Interviewer: The target is an SgcJ/EcaC family oxidoreductase from Nocardia terpenica: MTSSTRSSALSAEEAVRDVLDRAMTAWANNDPDGFTACYADEVSVVLTGGAYHRTKSQVHDYMASGFAGPMKGSKGIDRPESIRILGDDAAIVISLSGFQLPDESTVPEGRLRRATWVLVKQRGEWKITSYHNCPLN

The starting design is a 94-residue minibinder: SDEMKELIKKLSKLMGISPDELFEKAEKIQKEINENGDNEEEIEKIAEEILEFLKKYGQNNVSYDDLKFIIQMFSGDDPEDILAAIIKFVLKKQ

Where do they meet?

Designer: Mainly along the binder's fourth helix, which covers target Trp27, Tyr62, Pro70, Met71 and Phe99. Target Thr48, Gly49, Arg111 and Arg113 offer polar contacts alongside. All structures and outcomes here come from computation, not laboratory measurement.

Interviewer: Binder Gln72 hydrogen-bonds to target Thr48 and Gly49, while binder Phe89 rests on target Gly69 and Pro70. What do Q72N and F89Y do together?

Designer: Predicted affinity decreases sharply. Asn72 hardly reaches its partners, and Tyr89 keeps only Pro70. Asparagine may be too short, but either substitution could be responsible.

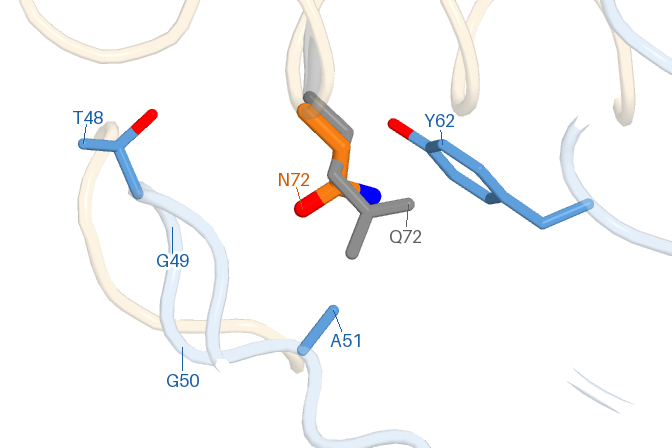
Q72N near target Thr48 and Gly49, with the old side chain gray, the new orange and target residues blue. These views use one predicted model apiece and draw its polar contacts as dashes; the discussion ignores those that don't recur across predictions.

Interviewer: What about Q72W at that hydrogen-bonding position, with E40L, where the glutamate grazes target Gly49 and Gly50?

Designer: Predicted binding is much weaker, with no reliable placement of the binder. Tryptophan may be too bulky, though its effect isn't isolated.

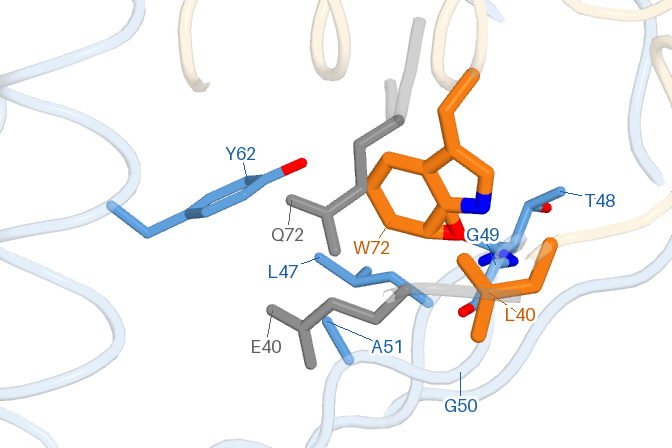
Q72W and E40L near target Thr48, Gly49 and Gly50.

Interviewer: Binder Met73 sits among target Trp27, Tyr62, Met71 and Phe99. How does M73F fare?

Designer: It comes out ahead in the prediction and becomes the best design so far. Phe73 keeps those neighbors, and binder Gln72 gains a hydrogen bond to target Tyr62. A rigid ring probably fills this largely aromatic pocket better.

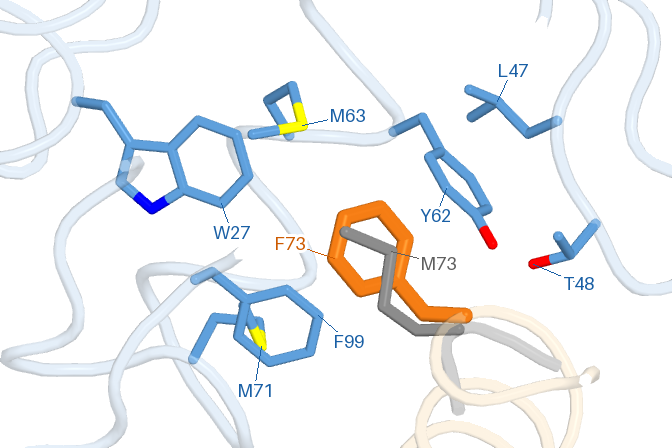
M73F among target Trp27, Tyr62, Met71 and Phe99.

Interviewer: In the binder's third helix, Ile43 lies against target Gly49. What happens with I43L?

Designer: Predicted affinity decreases steeply. Leucine only brushes Gly49, suggesting that isoleucine's branching fits this exposed backbone better.

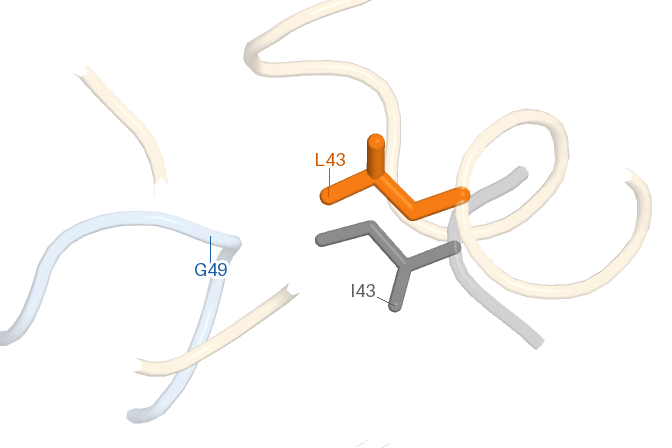
I43L beside target Gly49.

Interviewer: And F73I, replacing the ring in the target's aromatic pocket?

Designer: That is expected to reduce affinity greatly. Ile73 retains target Met71 and Phe99 but loses Trp27 and Tyr62, and binder Gln72 loses hydrogen bonds. Isoleucine seems too short to span the pocket.

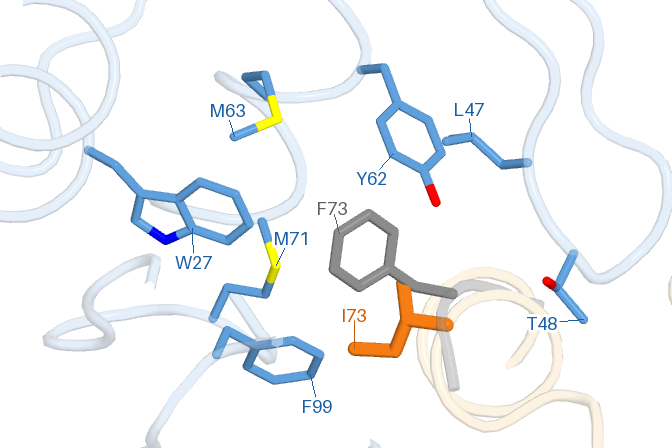
F73I among target Trp27, Tyr62, Met71 and Phe99.

Interviewer: How about E40D, where binder Glu40 skims target Gly49 and Gly50?

Designer: The variant comes out far behind in the prediction. Asp40 still skims Gly49, and such small contact changes don't explain the drop.

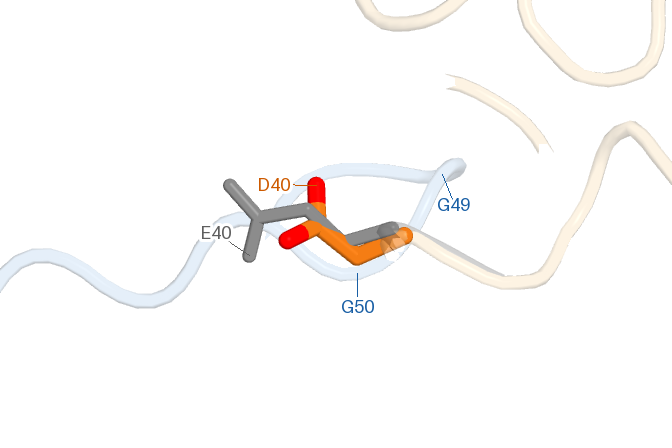
E40D near target Gly49 and Gly50.

Interviewer: Binder Phe69 covers target Tyr62, Gly66, Pro70 and Met71. What does F69S do?

Designer: Predicted binding is far weaker. Ser69 touches only Pro70, and binder Ile43 and Gln72 lose hold of target Gly49. The ring's broad nonpolar face probably helps seat the helix.

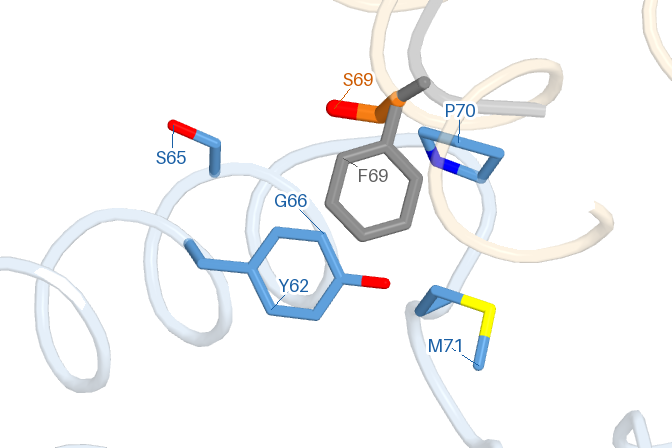
F69S near target Tyr62, Gly66, Pro70 and Met71.

Interviewer: S18T and S75A both alter binder loops. Ser18 has no lasting target contact, while Ser75 hydrogen-bonds to target Thr48, Gly49 and Arg113. What follows?

Designer: Predicted affinity increases, and both substitutions carry forward. Ala75 still lies against Thr48 and keeps the backbone hydrogen bond to Arg113, but loses the others. A methyl group may suit this spot better than a hydroxyl, though Thr18 could contribute.

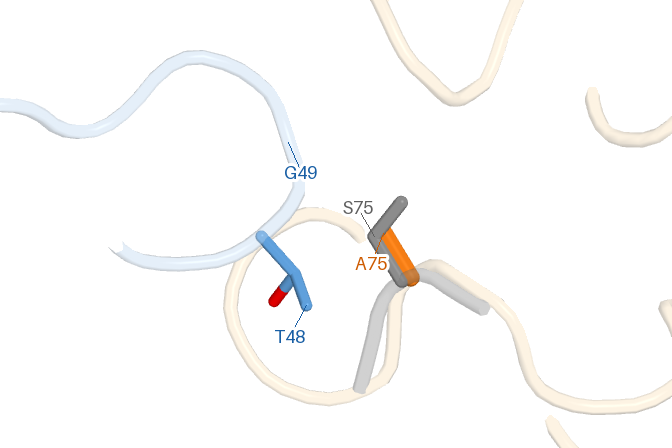
S75A beside target Thr48 and Gly49.

Interviewer: What about F69W, changing the binder's ring over target Tyr62 and Pro70?

Designer: It is expected to reduce affinity severely, and no dependable bound arrangement emerges. Since serine also falls behind, this surface seems to favor something phenylalanine-sized.

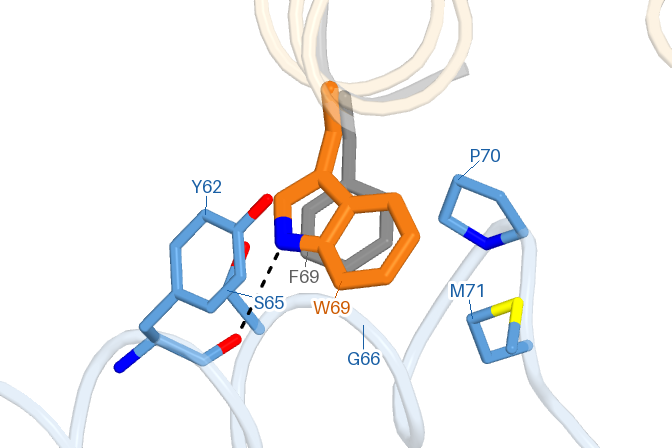
F69W near target Tyr62, Gly66 and Pro70.

Interviewer: Binder Gln72 now hydrogen-bonds to target Thr48, Gly49 and Tyr62, and binder Gly76 grazes target Gly110 and Arg113. What of Q72R with G76F?

Designer: The pair comes out far behind in the prediction, with the binder's position uncertain. Either larger side chain might crowd the interface.

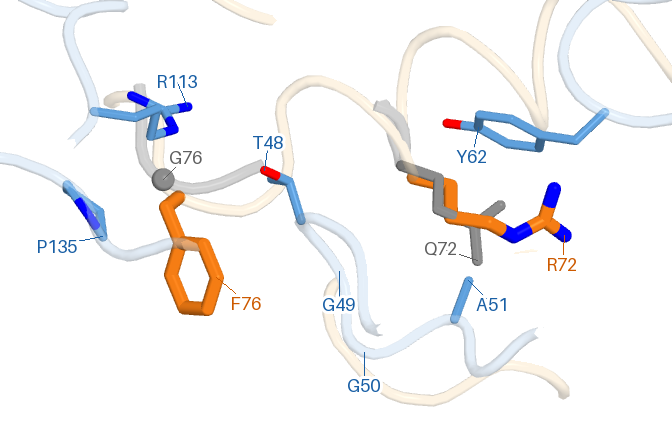
Q72R and G76F near target Thr48, Gly49, Tyr62 and Arg113.

Interviewer: Lys92, in the binder's fifth helix, has no consistent target partner. Does K92R matter?

Designer: Predicted affinity decreases greatly. Arg92 brushes target Gly69 and Pro70, binder Gln72 loses its packing against target Tyr62, and binder Lys88 gains a salt bridge to target Asp103. These shifts offer no clear explanation.

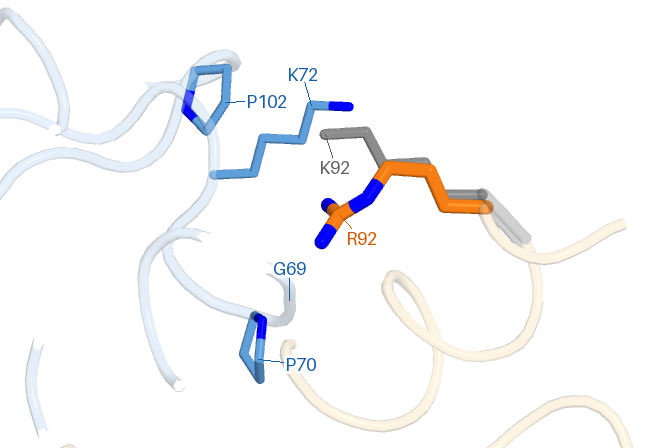
K92R near target Gly69, Pro70 and Lys72.

Interviewer: With Thr18 and Ala75 in the binder, how does I43L fare at the contact with target Gly49?

Designer: Predicted binding is again much weaker, this time without a trustworthy placement. Shape apparently matters here, since both residues are similarly hydrophobic.

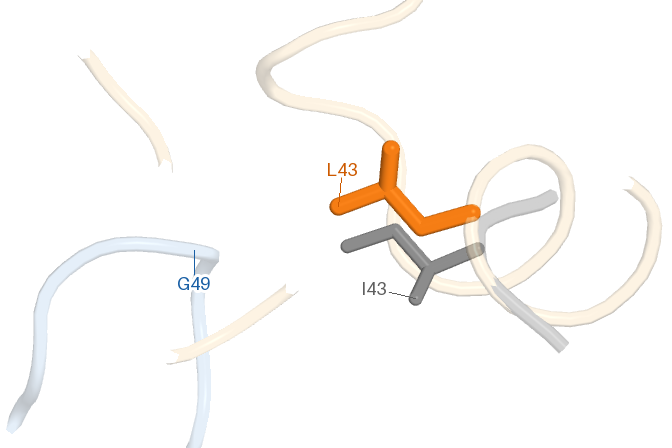
I43L next to target Gly49.

Interviewer: In a binder loop, Asp77 forms salt bridges with target Arg111 and Arg113. What does D77L do?

Designer: Predicted affinity decreases. Leu77 still touches Arg111, but the bridges vanish, as do contacts from binder Gln72 to target Tyr62 and binder Phe74 to target Leu101. A greasy side chain may sit poorly at this charged edge.

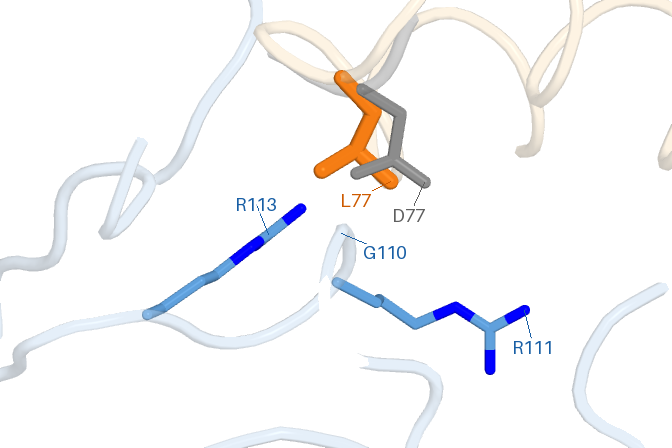
D77L near target Arg111 and Arg113.

Interviewer: And D77S, replacing the same salt-bridging aspartate?

Designer: It is expected to enhance affinity and joins the best design so far. Ser77 touches target Arg111, which now pairs with binder Asp81, although binder Glu3 and Asp81 approach like charges on target Asp103 and Glu104. Aspartate's bridges thus look dispensable: small, polar serine may allow a replacement pairing that leucine doesn't.

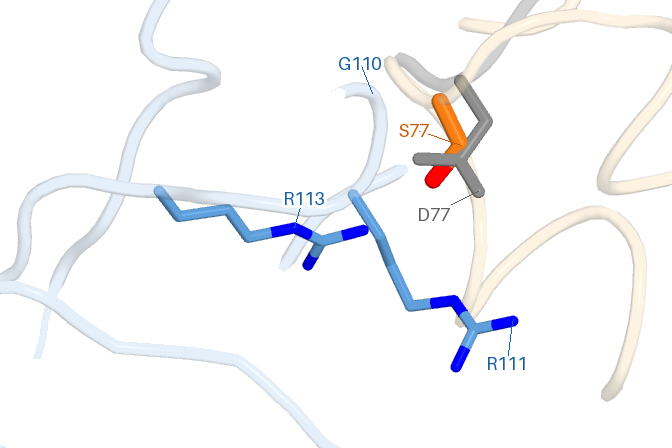
D77S near target Arg111 and Arg113.

Interviewer: Binder Ala85 lightly touches target Leu101, and binder Lys92 now grazes target Lys72. What about A85V with K92R?

Designer: Predicted binding is essentially unchanged, so neither is kept. Val85 settles against Leu101, and Arg92 brushes target Gly69 and Pro70. Valine might offset a cost from arginine, but the binder has also changed since K92R appeared alone.

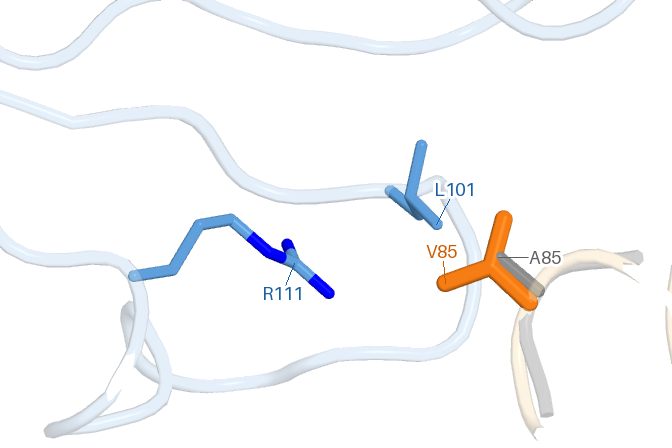
A85V near target Leu101 and Arg111.

Interviewer: Binder Phe69 spans target Tyr62, Gly66, Pro70 and Met71, while binder Phe73 fills the aromatic pocket and makes a backbone hydrogen bond to target Thr48. How do F69V and F73W fare together?

Designer: They come out far behind in the prediction. Val69 keeps only Pro70. Trp73 additionally reaches target Met63 and Gly66 but gives up the bond to Thr48, and binder Gln72 loses its hydrogen bonds to target Thr48 and Gly49. Valine may cover too little, or tryptophan may push the helix out of place; this variant can't separate the two.

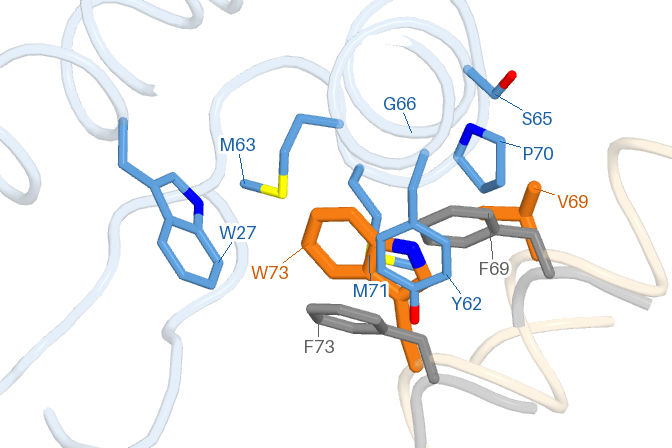
F69V and F73W near target Trp27, Tyr62, Met63, Gly66 and Pro70.

Interviewer: Which design is best overall?

Designer: The one carrying S18T, M73F, S75A and D77S. Its interface is confidently modelled, and predicted binding is much stronger than at the start: SDEMKELIKKLSKLMGITPDELFEKAEKIQKEINENGDNEEEIEKIAEEILEFLKKYGQNNVSYDDLKFIIQFFAGSDPEDILAAIIKFVLKKQ

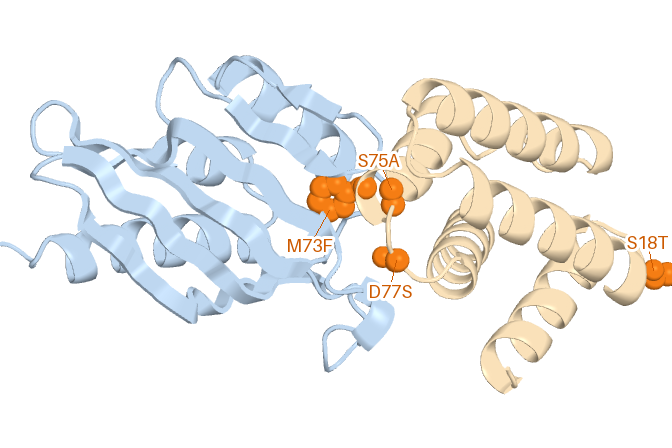
The final complex, with the target pale blue, the binder pale orange and substituted side chains as orange spheres.

Interviewer: What does this target want from a binder?

Designer: The predictions favor phenylalanine at binder positions 69 and 73, one over target Pro70 and the other against target Trp27 and Phe99. Binder Gln72 supplies hydrogen bonds around target Thr48, Gly49 and Tyr62, with binder Ile43 also against Gly49. The loop favors small residues: serine at 77 and possibly alanine at 75.

They disfavor resizing those phenylalanines, leucine at 43 or 77, and probably replacing Gln72, though it never changes alone. Even conservative substitutions at the margins, such as E40D and K92R, can carry large predicted costs.